User: The target is a carrier domain-containing protein from Polyangiaceae.

Target sequence: MSTATTESTIRKFLVTSFGYRGATEDLGADVHLLDQGILDSTAVLEIVSYLESDLGIQVADEEMVPENFGSIARLTAYVENKKNGAS

Starting binder: SEEEKRIIKRQKEAIKEEFKDVKENEGGELSDEIIKEIMEKLKKEFEEDLNEELERMLRRMVKWSTILYKLQ

Co-folded model of the target and the binder:
Amino acid sequence: MSTATTESTIRKFLVTSFGYRGATEDLGADVHLLDQGILDSTAVLEIVSYLESDLGIQVADEEMVPENFGSIARLTAYVENKKNGAS
Amino acid sequence: SEEEKRIIKRQKEAIKEEFKDVKENEGGELSDEIIKEIMEKLKKEFEEDLNEELERMLRRMVKWSTILYKLQ
């Protein structure tokens, strides 16, 4: 799955799961999810469940950090790294 | 079974509610002792052993809450 496809898949999930923001172009790849109050413990749990069940990625507890989860761009890179075997 | 699925769904919601209550009453960083306390309370409430996925779910919630607390 290409990086652009991965990003689009993640954006669609976040929009669907955490609310409509008007035009579909409102969620840019660099949107800081922490600053918008989106990433509380329940939201992170839903994201991890999605990654593990739908994308087949194993999320280690030490990988649940803002460097990996703090934006769509960071999530995309994290998913691509896990699929390629790079940590 | 469908009955088992309904019980698990109730257990997941109960964990989320209990986590919210404990987080509100705790004045600082949450710890492994809070996880044990919540799991024991819910085990008594449901009168059965809880699914291992439920404890992992709670552990992830506590870890993320700790990260957010430290960013404040």

All structures and outcomes here are computed predictions, not measurements, and real binding may differ.

What does F19K do?

Model: F19K leaves predicted binding about the same, so the starting design stays. In the binder's first helix, F19 rests against target S41, whereas lysine hydrogen-bonds to target T42. Binder K12 gains a salt bridge to target E46, but the third helix loses some contacts, so gains and losses may cancel.

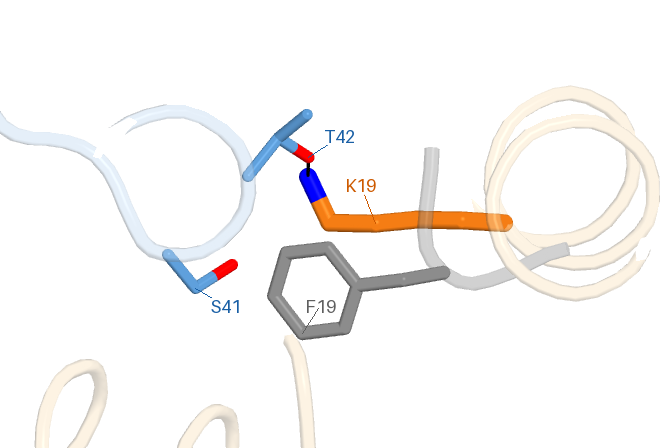
F19K beside target S41 and T42, with the old side chain gray, the new one orange and target residues blue. These views use one predicted model apiece and draw its polar contacts as dashes; the description keeps to bonds found in a majority of the models.

User: What about R60G, in the third helix?

Model: The R60G mutant is predicted to bind more weakly and is dropped. Arginine lies against target L45 and M64, forms salt bridges with E52 and D61, and hydrogen-bonds to the V59 backbone. With glycine, the binder has no reliable placement, plausibly because this position needs a substantial side chain.

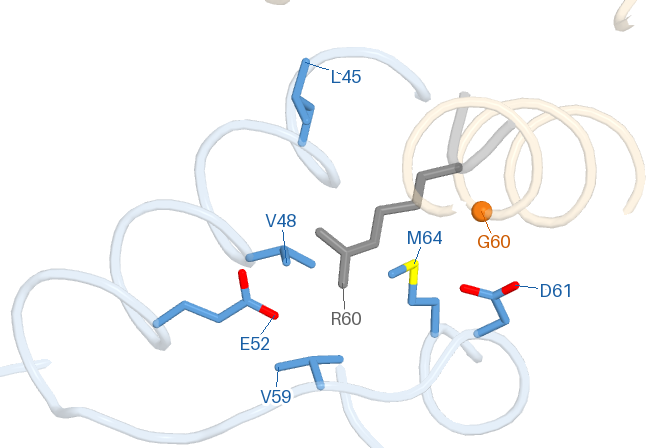
R60G with target L45, V48, E52, V59, D61 and M64.

User: And K63R, W64F and L71P together?

Model: This combination is computed to be unfavorable and is not kept. Originally, binder K63 touches target D61, W64 nestles among target L39, V44, M64, V65 and P66, and binder L71 only grazes the surface. The mutant's arrangement is uncertain. A smaller ring or a helix-breaking proline could contribute, but neither is tested alone.

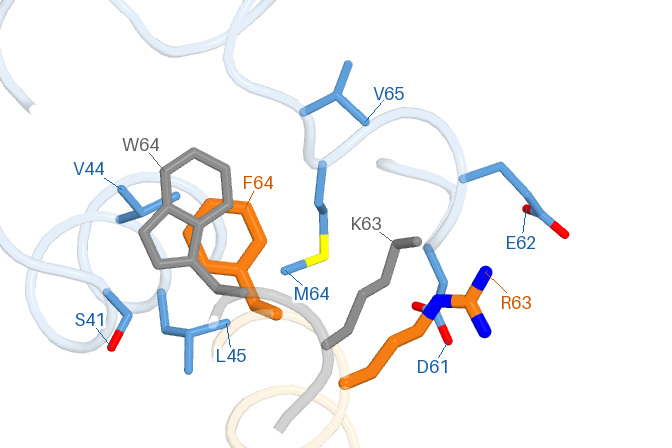
W64F and K63R near target V44, D61, M64 and V65.

User: What if W64F comes with K63L and S65H?

Model: Predicted binding hardly changes, and the starting design remains. Leucine still touches target D61. Phenylalanine loses tryptophan's hydrogen bond to the target L39 backbone but finds hydrophobic contact with target L34, V44, M64 and F69. Histidine adds a hydrogen bond to target S41, which might offset losses elsewhere.

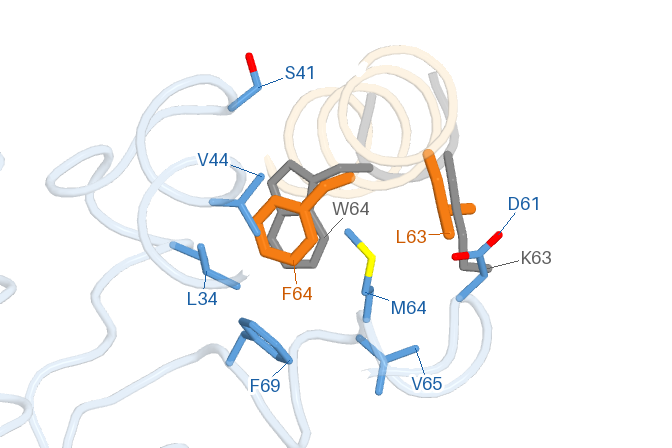
W64F and K63L near target L34, V44, D61, M64 and F69.

User: How does I7L fare?

Model: I7L is computed to be roughly neutral and is left behind. Neither side chain at this first-helix position makes lasting contact with the target.

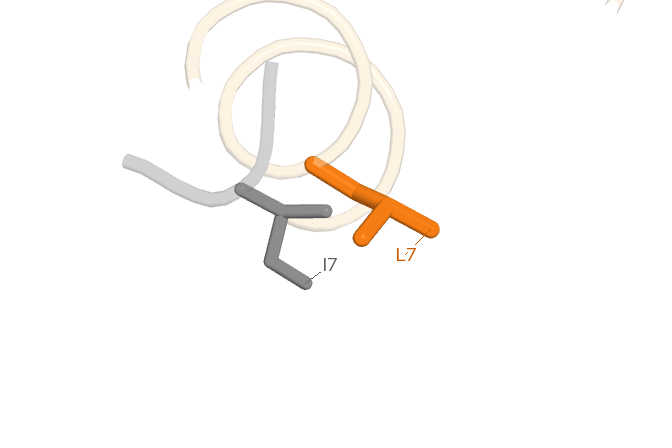
I7L, with no target residue close enough to draw.

User: What happens with M57L, M61I and S65K?

Model: The mutant is predicted to bind about as well as the start, which it does not replace. Leucine and isoleucine preserve the methionines' contacts with target L45, and lysine leans on target S41. The backbone hydrogen bond from binder position 61 to target S41 disappears, while binder K16 gains a salt bridge with target E46.

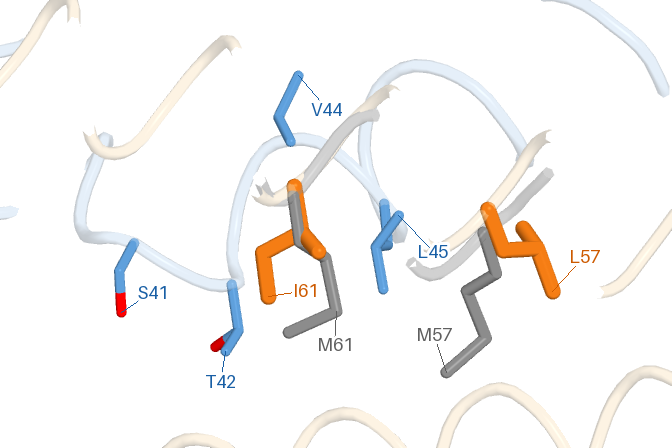
M61I and M57L with target S41, T42, V44 and L45.

User: And F19Y, R59Y and K63R?

Model: These make no appreciable difference to predicted binding, so none is retained. Binder Y19 loses steady contact with the target, while Y59 settles against target D61 and R63 adds a hydrogen bond to that residue's backbone. Extra contact in one place need not improve the whole.

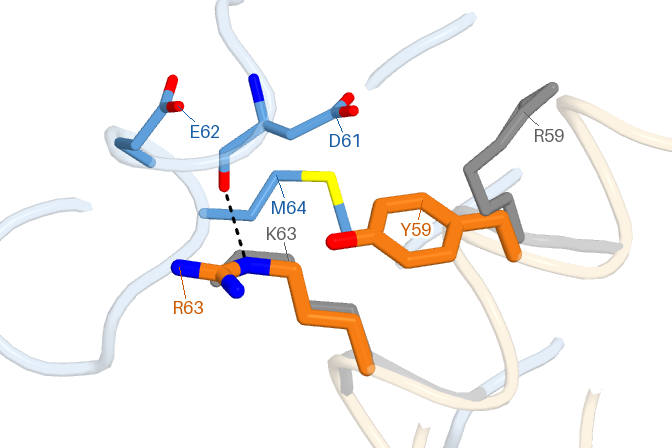
K63R and R59Y beside target D61, E62 and M64.

User: What does M57D do?

Model: M57D is predicted to bind more tightly and becomes the best design so far. Aspartate touches target L45 as methionine does, which hardly explains the gain. Elsewhere, binder F19 and M61 lose interactions with target S41, while binder K12 gains a salt bridge to target D40 and a hydrogen bond to T42. The benefit may therefore be indirect, through how the first helix sits.

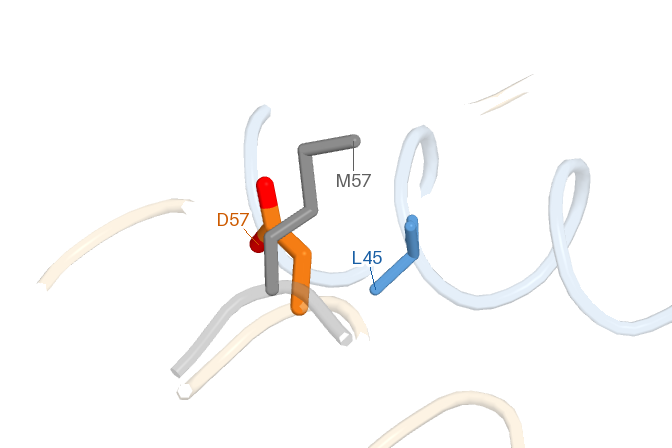
M57D next to target L45.

User: On that design, what about R60L, S65H and L68I?

Model: The modelled interface improves, and all three substitutions are carried forward. L60 gives up arginine's salt bridges but still lies against target L45, D61 and M64, a partly hydrophobic surface that plausibly suits leucine. Binder R56 takes over the hydrogen bond to the target V59 backbone. At two positions that previously only brush the target, H65 hydrogen-bonds to target S41 and I68 meets target L34. No single substitution can be given the credit.

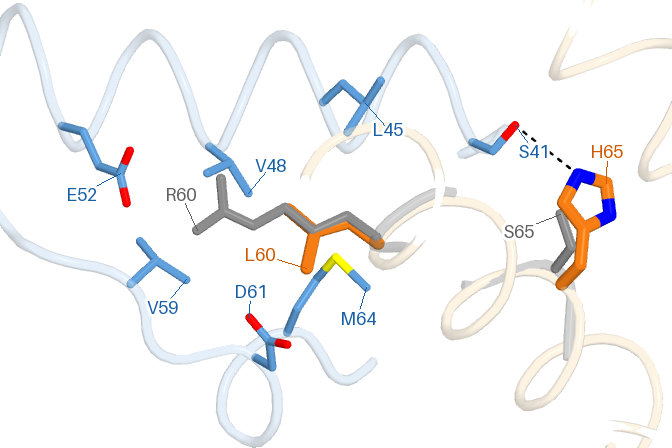
R60L and S65H near target S41, L45, E52, V59, D61 and M64.

User: What is the effect of K63L alone?

Model: K63L makes a much poorer predicted binder and is discarded. Lysine touches target D61 and M64, whereas leucine keeps only D61, and binder H65 loses its hydrogen bond to target S41. A positive charge may suit this acidic neighborhood, although the earlier combination containing K63L shows no net cost.

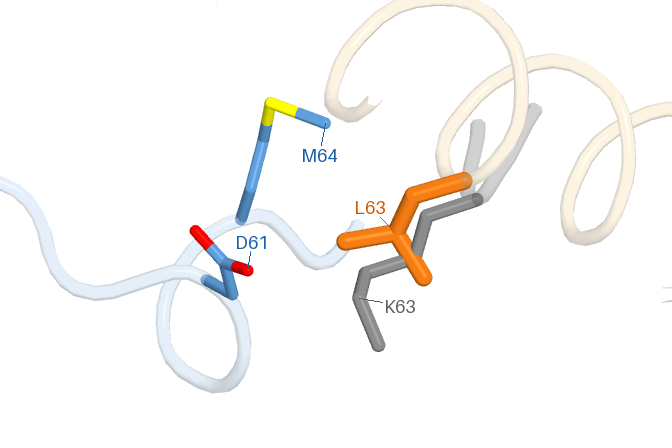
K63L beside target D61 and M64.

User: How about K12R, L60R and W64F?

Model: The modelled interface deteriorates sharply, so the best design so far stands. R12 keeps the hydrogen bond to target T42 but lacks the salt bridge to D40. R60 regains its original contacts, while binder R56 loses its bond to target V59. F64 loses the hydrogen bond to target L39 and contact with target L34, M64, V65 and P66. Any of these changes may contribute.

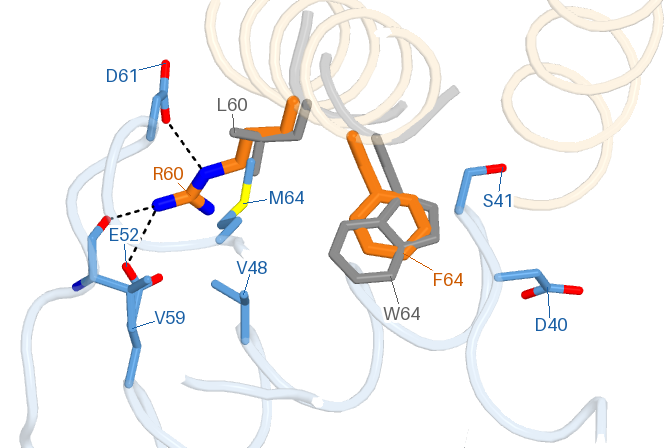
W64F and L60R near target D40, S41, E52, V59, D61 and M64.

User: And R59K?

Model: R59K is predicted to bind worse, so arginine stays. Both side chains form a salt bridge with target D61, and binder R56 even gains one there. The contacts do not explain the decline.

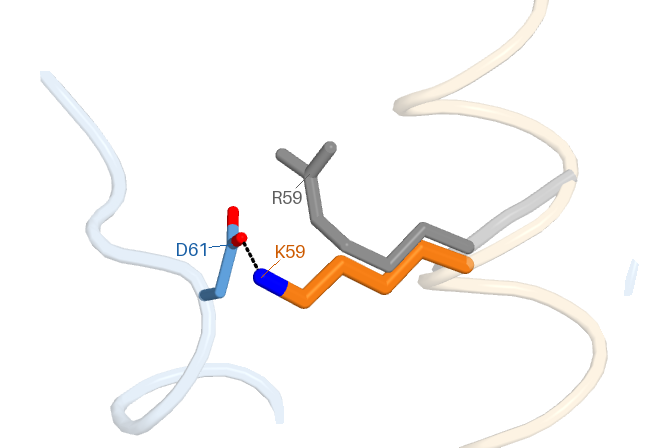
R59K next to target D61.

User: What does I67M do?

Model: I67M is computed to be unfavorable and is set aside. Methionine keeps isoleucine's contacts with target V65 and P66 and adds M64, but binder W64 loses touch with target L34. The shorter, less flexible isoleucine may fit better beside the tryptophan.

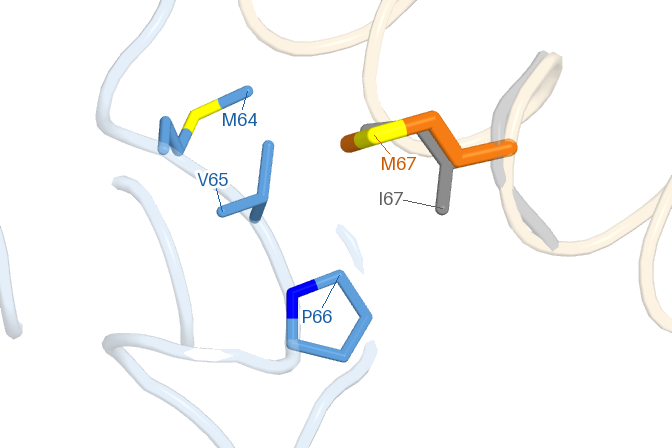
I67M with target M64, V65 and P66.

User: What about E2R?

Model: E2R gives a better predicted binder, which becomes the best design so far. Neither residue at the start of the first helix steadily touches the target, and binder W64 loses its contact with target L34, so the contacts offer no explanation. Reversing the charge might help at long range against this acidic target.

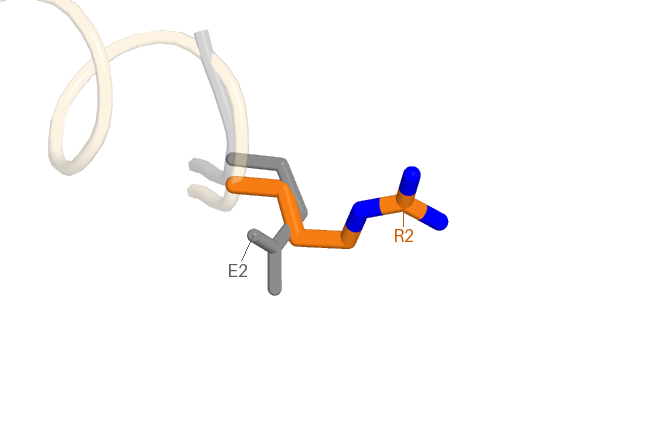
E2R, with no target residue near enough to show.

User: With that in place, how do R59M, L60A and I68D fare?

Model: This mutant is predicted to bind far more weakly and is dropped. No dependable bound arrangement emerges. The substitutions remove the charge that pairs with target D61, shrink the side chain against target L45 and M64, and put an acid where isoleucine meets target L34. Each is a plausible cost, but their shares are unknown.

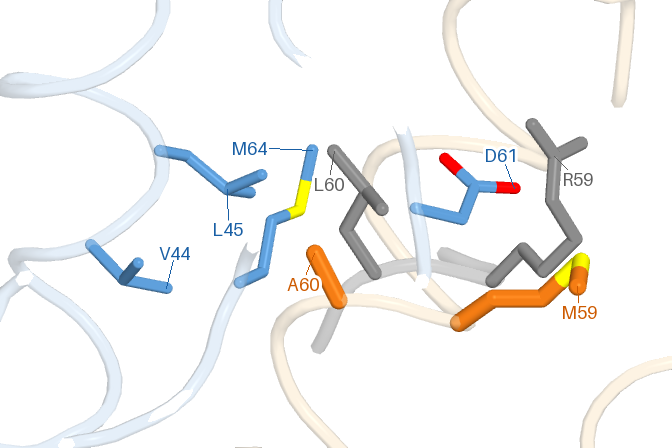
L60A and R59M near target V44, L45, D61 and M64.

User: And K63L, now that the binder carries R2?

Model: K63L is again predicted to bind worse, though less severely, and lysine stays. This time leucine keeps contact with both target D61 and M64. That suggests lysine offers something beyond packing, perhaps its charge.

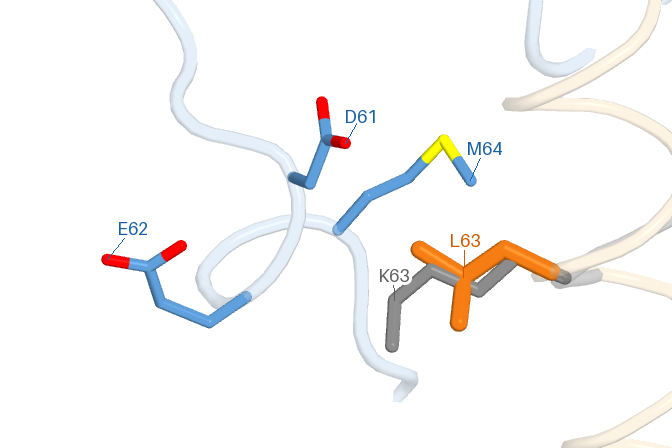
K63L with target D61, E62 and M64.

User: What happens with H65R?

Model: H65R is computed to be strongly unfavorable and is not adopted. Histidine hydrogen-bonds to target S41, which arginine scarcely reaches, and binder K12 loses its hold on target D40 and T42. Binder K63 and W64 gain hydrogen bonds to the target backbone, but these apparently cannot compensate.

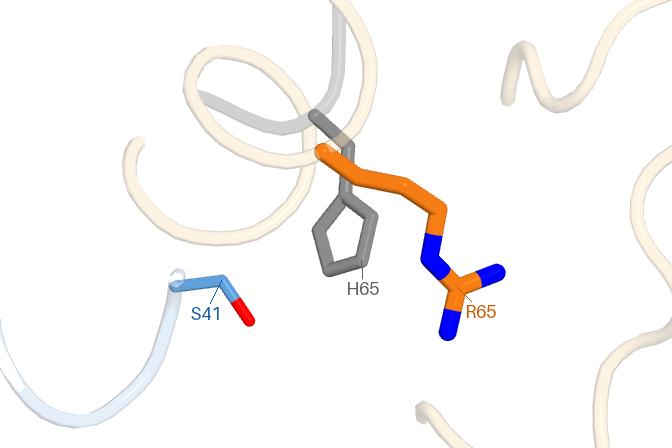
H65R beside target S41.

User: What about R56K, R59N and I68V?

Model: The result is a far poorer predicted binder, and it is not kept. K56 loses arginine's links to target E52 and V59, and N59 loses the salt bridge to target D61, while V68 still touches target L34. Binder K12 also lets go of target D40 and T42. The lost polar contacts are a likely cause, though no substitution is isolated.

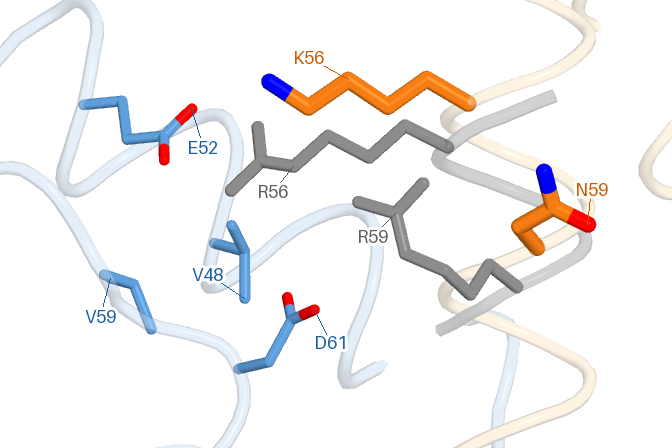
R56K and R59N with target V48, E52, V59 and D61.

User: Which design is best overall?

Model: The design carrying E2R, M57D, R60L, S65H and L68I is predicted to bind far better than the start, with a confidently modelled interface.

Its sequence is: SREEKRIIKRQKEAIKEEFKDVKENEGGELSDEIIKEIMEKLKKEFEEDLNEELERDLRLMVKWHTIIYKLQ

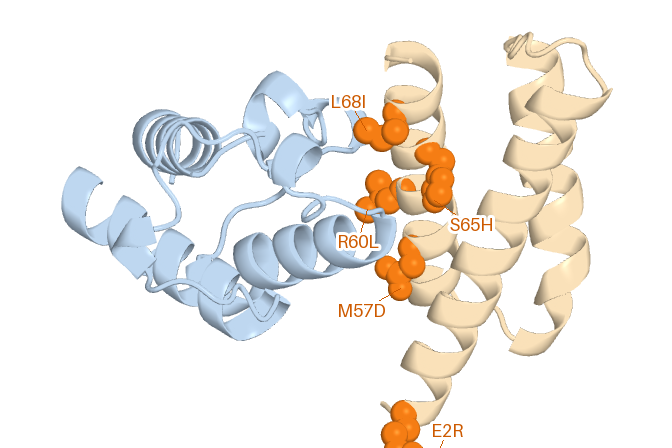
The whole final complex, with the target pale blue, the binder pale orange and side chains that differ from the start as orange spheres.

User: What does this target want from a binder?

Model: The predictions favor a helix with a hydrophobic center and positively charged edges. Binder W64 lies among target L39, V44, M64, V65 and P66 and hydrogen-bonds to the L39 backbone, which a phenylalanine ring cannot do. Binder L60 and M61 cover target L45, while I67 and I68 meet target P66 and L34, respectively.

Around this center, binder K12, R56 and R59 pair with target D40, E52 and D61, in that order. Binder K63 sits against target D61 and M64, and binder H65 hydrogen-bonds to target S41. Aspartate at binder position 57 and arginine at 2 are also favored, for less clear reasons.

In the binder, the predictions argue against glycine at 60, lysine at 59, leucine at 63, arginine at 65 and methionine at 67. Alanine at 60, aspartate at 68, proline at 71 and giving up the arginines at 56 and 59 together are also suspect, though that evidence comes only from combined substitutions.